Biochemist: The target is an Rrf2 family transcriptional regulator from Verrucomicrobiota: MKLNANTDFLYRALIYVALHPERWVTAREVAEAYKLSHNHISKVCQELIRCGFFNAQRGRGGGVQLARKPEDIHLGELLFLNEDKPKIIDCEAGIGGACRIAPACRLKGIFAQAQRAFLDVMNSYTLDEVISQPKLLLLFDLQSSK

The starting design is a 67-residue minibinder: GEAERRLIKEYEKMPGMKPAEAYKIFYKAYVSGDEELEKLARKLFKEFLERSAEERRKAEELRRKAQ

Backbone model:
């Protein structure tokens, strides 16, 4: 099972900005931190602003900040917004057309259960639980206790 | 059908609700196993978030103009 690339960029931008709660962060800064396309990260930031995850400030010294508390943002929200429910197997659009036994396929039901378990796990965690790890702060040089 | 109409009625009552509370309601529909209900839940949750964010931006603009 593979999430679309836009979802991956959404999580990365969300995490990075949440790690800098005291300042405005530019899309360029996020893109540089992950060595990703500035154009793609800029589009991702606009989506996060539109959906209320970020506040935005225009002009010099502007950028984005987290608009919701990390402990109130469930990780599953981004999957829910930006994935058609991912399918492990697609009996209706697979190689060679629709699956011949799709109406009675027990296997489709088993994969649907596995997919739901994935979503339930993602829904059980908040952004706060991701960003509170000491190693993550060190990797981005976010500790200022020098 | 009936489930979709109920979800739409819940959506219509949501203005002012916290996003985390709305998410829990839509999550139940999203994992229901009913593909059409799941699509509707995703659409309505996104619309809720966008409207909530827009209302917050409008309120902030009005406060700035009043200063």
């Amino acid at each position: 099972m593979k999430l679309n690339a836009n979802t991956d960029f959404l999580y990365r931008a969300l995490i990075y900005v949440a790690l800098h709660p005291e300042r405005w962060v530019t899309a360029r800064e996020v893109a540089e931190a992950y060595k990703l396309s500035h154009n793609h990260i800029s589009k991702v930031c606009q989506e996060l602003i539109r959906c209320g995850f970020f506040n935005a400030q225009r002009g010099r010294g502007g950028g984005v900040q987290l608009a919701r508390k990390p402990e109130d943002i469930h990780l599953g929200e981004l999957l829910f917004l930006n994935e058609d429910k991912p399918k492990i197997i697609d009996c209706e659009a697979g190689i060679g057309g629709a699956c011949r036994i799709a109406p009675a396929c027990r296997l489709k039901g088993i994969f649907a259960q596995a997919q739901r378990a994935f979503l339930d796990v993602m829904n059980s965690y908040t952004l706060d639980e991701v960003i509170s790890q000491p190693k993550l702060l060190l990797l981005f040089d976010l500790q200022s206790s020098k | 059908g009936e489930a979709e109409r109920r979800l739409i009625k819940e959506y219509e009552k949501m203005p002012g609700m916290k996003p985390a509370e709305a998410y829990k309601i839509f999550y139940k529909a999203y994992v229901s196993g009913d593909e059409e209900l799941e699509k509707l839940a995703r659409k309505l949750f996104k619309e809720f978030l966008e409207r909530s964010a827009e209302e917050r931006r409008k309120a902030e603009e009005l406060r700035r103009k009043a200063q």

Where do they meet?

Structural biologist: The binder's second and third helices cover a mostly helical site, with target Phe80, Leu119, Cys51 and Phe53 among charged neighbors. All structures and binding effects we discuss are computed, not measured.

Biochemist: The first candidate changes binder Tyr23 to Phe, Arg42 to Met and Glu50 to Ile. What do the originals touch?

Structural biologist: On the target, Tyr23 lies against His74, Gly76, Glu77 and Phe80 and hydrogen-bonds to Asn123; Arg42 rests on Phe80; Glu50 pairs with Arg50. Predicted affinity is higher, making this the parent sequence. Phe23 loses the hydrogen bond but stays seated, Met42 adds target Lys85, and Ile50 trades its salt bridge for contact with Cys51. Nonpolar packing may suit this surface, though no single mutation can take credit.

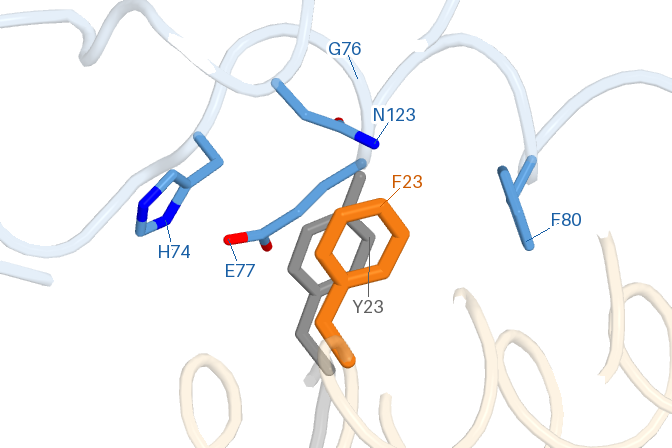
Tyr23 to Phe near His74, Phe80 and Asn123, with the old side chain gray, the new one orange and target residues blue. Only one of the repeated predictions is pictured each time, with dashes for its possible hydrogen bonds; only those that persist from model to model count as bonds in the text.

Biochemist: What about Val31 to Met, in the second helix?

Structural biologist: Val31 leans on target Arg116. The mutation is predicted to weaken binding and is dropped. Met31 keeps that contact, while binder Met42 and Phe45 leave target Phe80 and binder Phe26 meets it, a shift that may be costly.

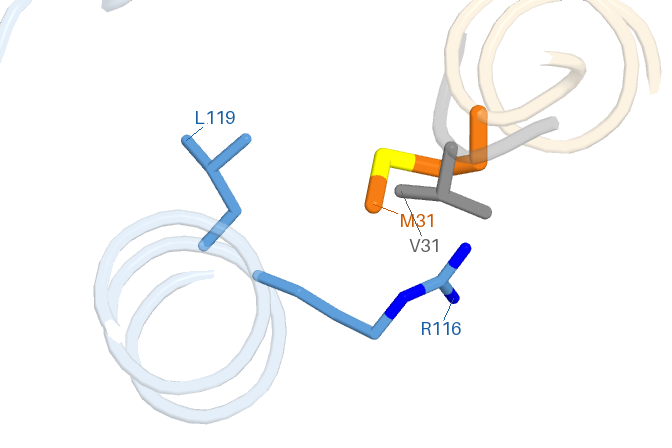
Val31 to Met beside target Arg116 and Leu119.

Biochemist: And Val31 to Arg with Ala41 to Phe and Arg56 to Asn?

Structural biologist: Val31 has its Arg116 contact, while Ala41 grazes target Phe80 and Arg56 brushes Asn55 and Ala67. Together they are expected to reduce affinity. Arg31 gains a salt bridge to target Asp120 and Phe41 settles on Phe80, while Asn56 holds nothing steadily. Those gains leave the decline unexplained.

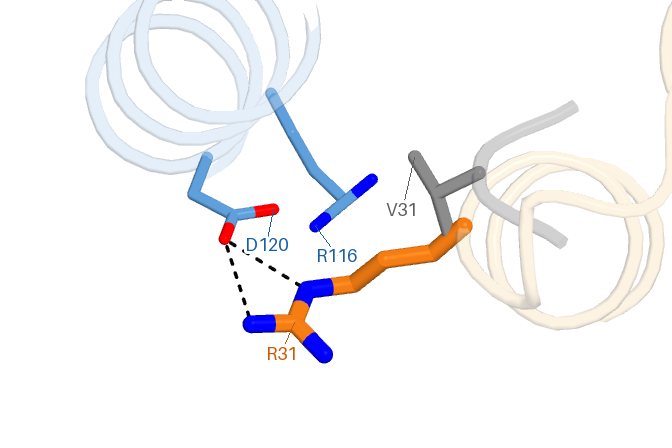
Val31 to Arg with target Arg116 and Asp120.

Biochemist: Suppose Val31 to Met comes with Glu4 to Ala.

Structural biologist: Glu4, in the first helix, has no lasting target contact, and Val31 still meets Arg116. This pair is expected to enhance affinity and is carried forward. Met31 stays on Arg116, and Ala4 remains off the interface. Since Met31 alone fares worse, Ala4 appears to matter, perhaps by favoring helix formation, but the contacts don't explain it.

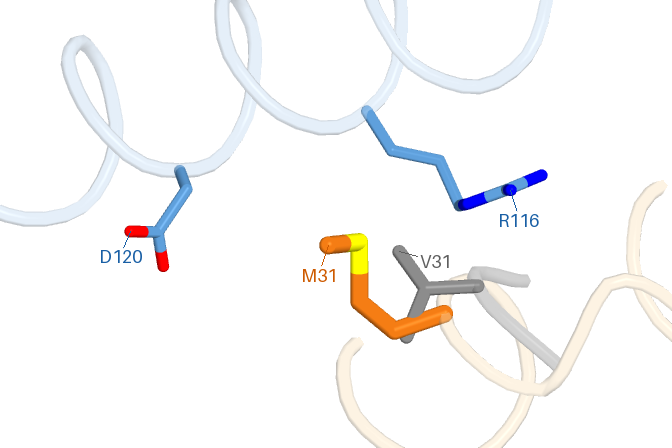
Val31 to Met near target Arg116 and Asp120.

Biochemist: How does Phe23 to Trp fare?

Structural biologist: Phe23 sits against target Gly76, Glu77, Phe80 and Asn123. Tryptophan is predicted to strengthen binding and joins the parent sequence. It also reaches target His74 and Leu119 and restores a hydrogen bond to Asn123. The indole probably fills more space while offering the donor that phenylalanine lacks.

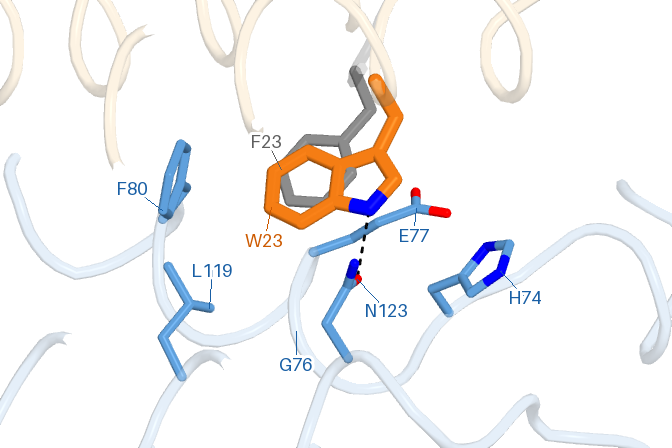
Phe23 to Trp among target His74, Phe80, Leu119 and Asn123.

Biochemist: What happens with Glu38 to Ile, in the third helix?

Structural biologist: Glu38 forms a salt bridge with target Arg116. Predicted affinity is much lower. Ile38 only skims target Lys85, and binder Glu35 and Phe45 lose their partners Lys108 and Phe80. This basic neighborhood seems to need the carboxylate.

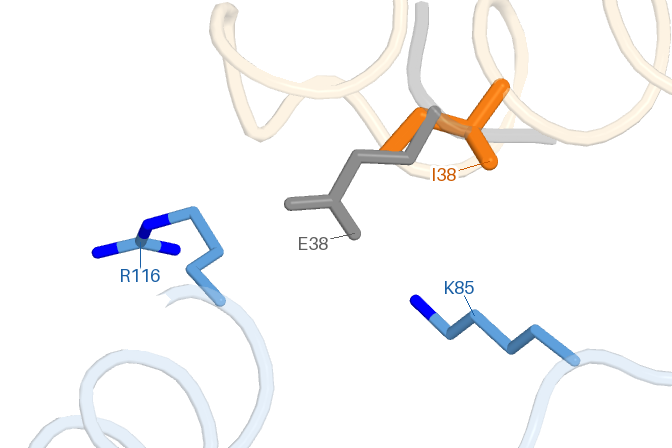
Glu38 to Ile with target Lys85 and Arg116.

Biochemist: And Ala20 to Met?

Structural biologist: Ala20 is just within reach of target Arg68 and Asp72. Predicted affinity is essentially unchanged, so alanine stays. Met20 rests on Asp72, but a nonpolar chain presumably gains little against a carboxylate.

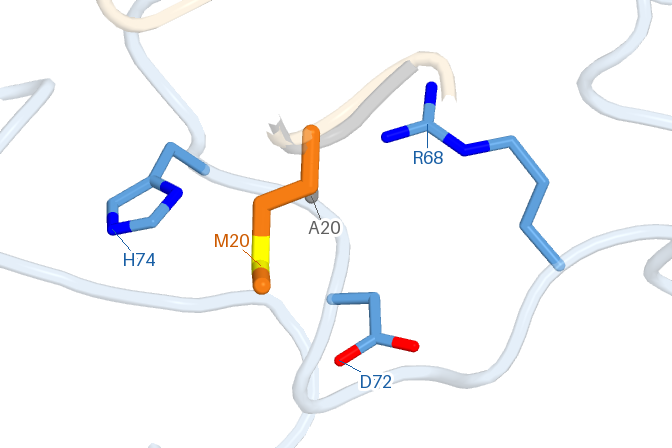
Ala20 to Met near target Arg68, Asp72 and His74.

Biochemist: What about Trp23 to Arg plus Leu49 to His?

Structural biologist: Trp23 spans the target from His74 to Asn123, and Leu49 covers Cys51 and Phe53. The combination is predicted to be very harmful. No reliable bound arrangement emerges, so new contacts are unknown. Putting polar groups into both packed sites is a plausible cause, though their shares are inseparable.

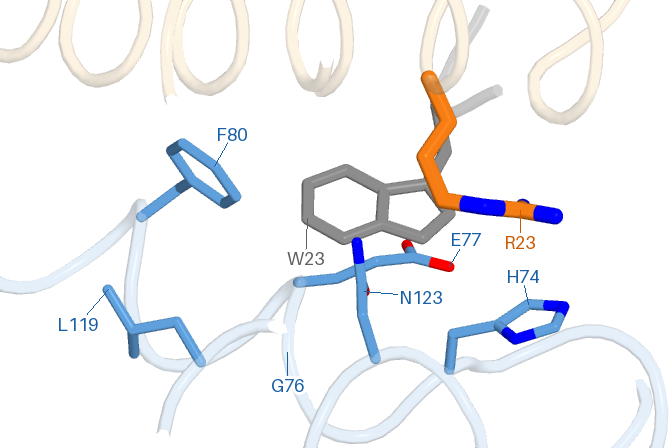
Trp23 to Arg with target His74, Phe80, Leu119 and Asn123.

Biochemist: Next is Lys46 to Pro.

Structural biologist: Lys46 pairs with target Glu47, touches Cys51 and Leu81, and hydrogen-bonds to Leu81's backbone, but lies near the positive Arg50. The mutation is predicted to be harmless, without earning a place. Pro46 meets target Phe80, and binder Ile50 regains Cys51. That packing and relief from repulsion may offset the lost bonds, although proline usually strains helices.

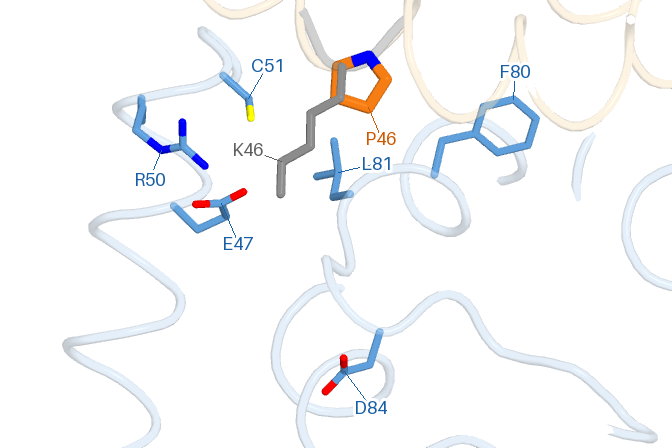
Lys46 to Pro near target Glu47, Arg50, Phe80 and Leu81.

Biochemist: What does Glu35 to Arg do?

Structural biologist: Glu35 makes a salt bridge with target Lys108. Reversing the charge leaves predicted affinity about level, and the parent sequence stands. Arg35 sits near Lys108's like charge, and binder Arg57 loses its hydrogen bond to target Ile49's backbone. Neither original interaction seems essential.

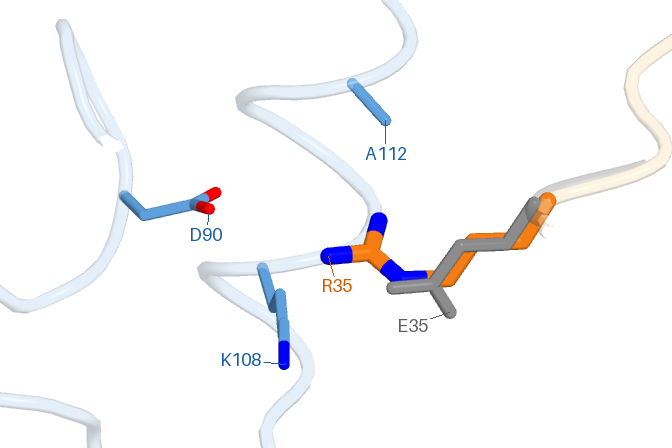
Glu35 to Arg near target Asp90 and Lys108.

Biochemist: Consider Pro19 to Lys, Phe45 to His and Lys46 to Ala.

Structural biologist: Pro19 touches target Arg68, Phe45 lies on Glu77 and Phe80, and Lys46 bonds to Glu47 and Leu81. The trio is expected to reduce affinity sharply, and its placement on the target is uncertain. Because position 46 tolerates proline, I suspect the more polar ring at 45 or the lysine near Arg68.

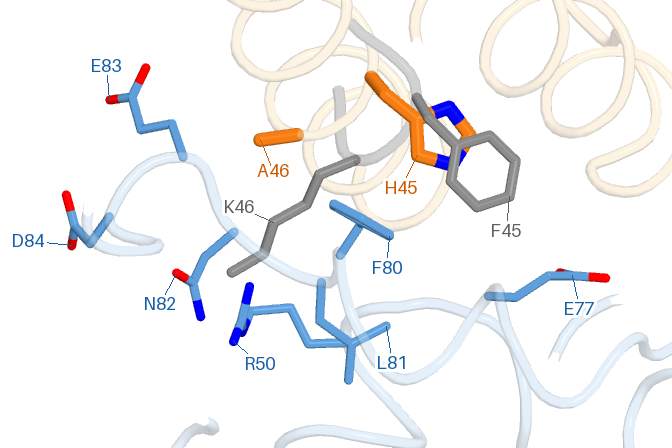
Lys46 to Ala and Phe45 to His with target Arg50, Glu77, Phe80 and Leu81.

Biochemist: And Glu35 to Ile, Ala41 to Met and Phe45 to Leu?

Structural biologist: Glu35 pairs with target Lys108, Ala41 is at Phe80's edge, and Phe45 covers Glu77 and Phe80. Predicted affinity is far lower, again without a trustworthy complex. Leucine may poorly replace the aromatic ring, or Met41 may crowd it; neither is isolated.

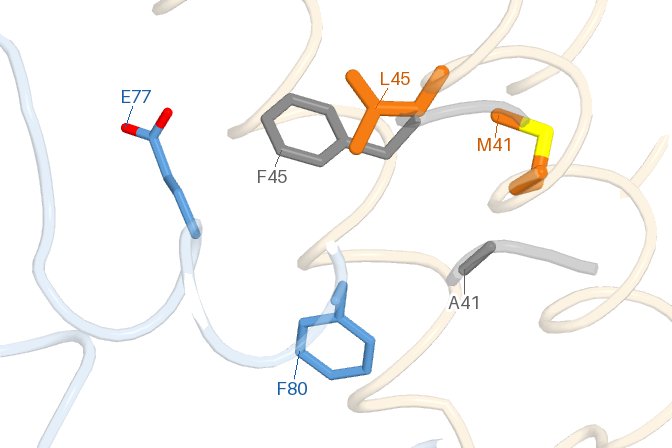
Phe45 to Leu and Ala41 to Met beside target Glu77 and Phe80.

Biochemist: What if Glu35 to Tyr replaces that Lys108 partner?

Structural biologist: It is predicted to be neutral and isn't retained. Tyr35 hydrogen-bonds to target Lys87 instead, and binder Ile50 picks up Cys51. Position 35 looks permissive, perhaps because water weakens its salt bridge.

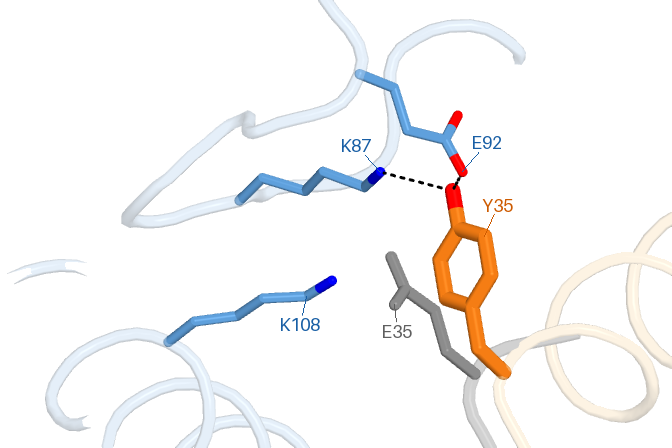
Glu35 to Tyr among target Lys87, Glu92 and Lys108.

Biochemist: How about Glu35 to Arg with Ala53 to Val and Arg57 to Asp?

Structural biologist: Glu35 has its Lys108 bridge, Ala53 skims target Ile49 through Gly52, and Arg57 bonds to Ile49's backbone. These mutations are predicted to weaken binding greatly. Val53 still makes only glancing contact, and Arg35 and Asp57 find no stable partner. Arg35 alone is tolerated, which points toward the other two. Valine favors helices less than alanine, and aspartate may repel backbone carbonyls, but the cause is uncertain.

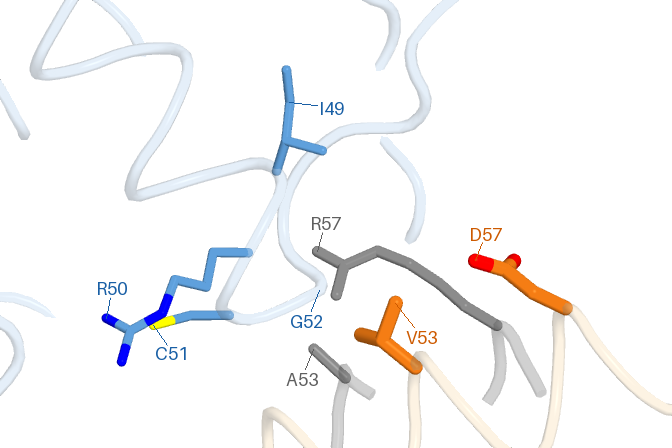
Ala53 to Val and Arg57 to Asp near target Ile49, Arg50, Cys51 and Gly52.

Biochemist: And Met42 to Tyr?

Structural biologist: Met42 rests on target Phe80. Predicted affinity hardly moves, so methionine remains. Tyr42 keeps Phe80, extends to Lys85 and Pro86, and hydrogen-bonds to the target backbone at Leu79, Asn82 and Asp84. Those bonds may merely replace ones to water.

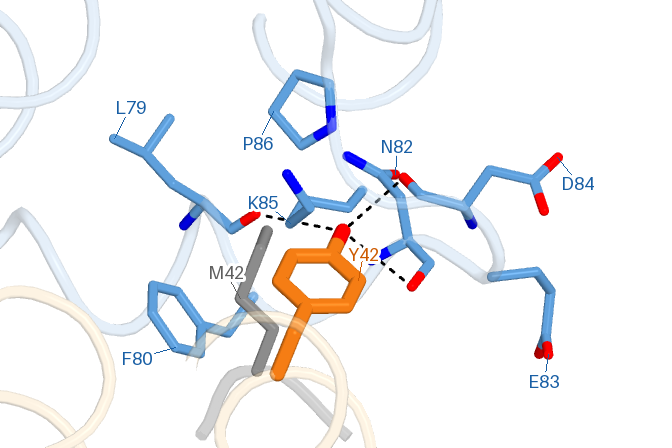
Met42 to Tyr with target Leu79, Phe80, Asn82 and Asp84.

Biochemist: What about Leu49 to Val with Ile50 to Val?

Structural biologist: Leu49 covers target Cys51 and Phe53, and Ile50 leans on Arg50. The pair is predicted to be strongly harmful. Val49 loses Phe53, Val50 scarcely reaches Arg50, and binder Phe45 leaves target Glu77 and Phe80. The shorter chains probably loosen the third helix's fit.

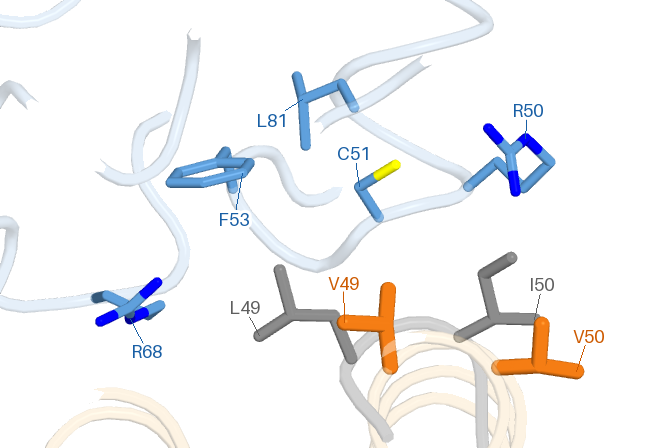
Leu49 to Val and Ile50 to Val with target Arg50, Cys51 and Phe53.

Biochemist: Which design is best overall?

Structural biologist: The one carrying Glu4 to Ala, Tyr23 to Trp, Val31 to Met, Arg42 to Met and Glu50 to Ile. Its predicted affinity is far higher than the starting design's, and its interface is confidently modelled: GEAARRLIKEYEKMPGMKPAEAWKIFYKAYMSGDEELEKLAMKLFKEFLIRSAEERRKAEELRRKAQ

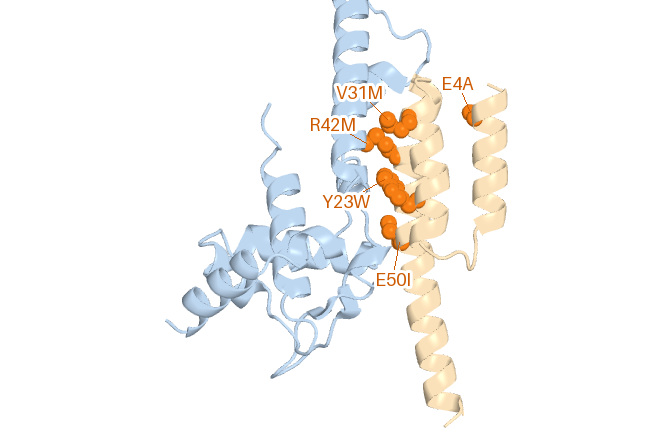
The final complex, with the target pale blue, the binder pale orange and side chains that differ from the start as orange spheres.

Biochemist: So what does this target want from a binder?

Structural biologist: The predictions favor tryptophan at binder position 23, reaching target Phe80 and Leu119 and bonding to Asn123, and glutamate at 38, facing target Arg116. With evidence only from combined mutations, they also favor Phe45 on target Phe80, Leu49 on Cys51 and Phe53, and Ile50 against Arg50. Position 42 accepts methionine or tyrosine, and Met31 is favored only alongside Ala4. Binder Tyr27 and Tyr30 line target Leu119 but are never varied, while positions 20, 35 and 46 show some latitude.

The predictions argue against removing the charge at 38, making the packed positions shorter or more polar, and introducing Val53 with Asp57. Extra contacts alone do not reliably raise predicted affinity.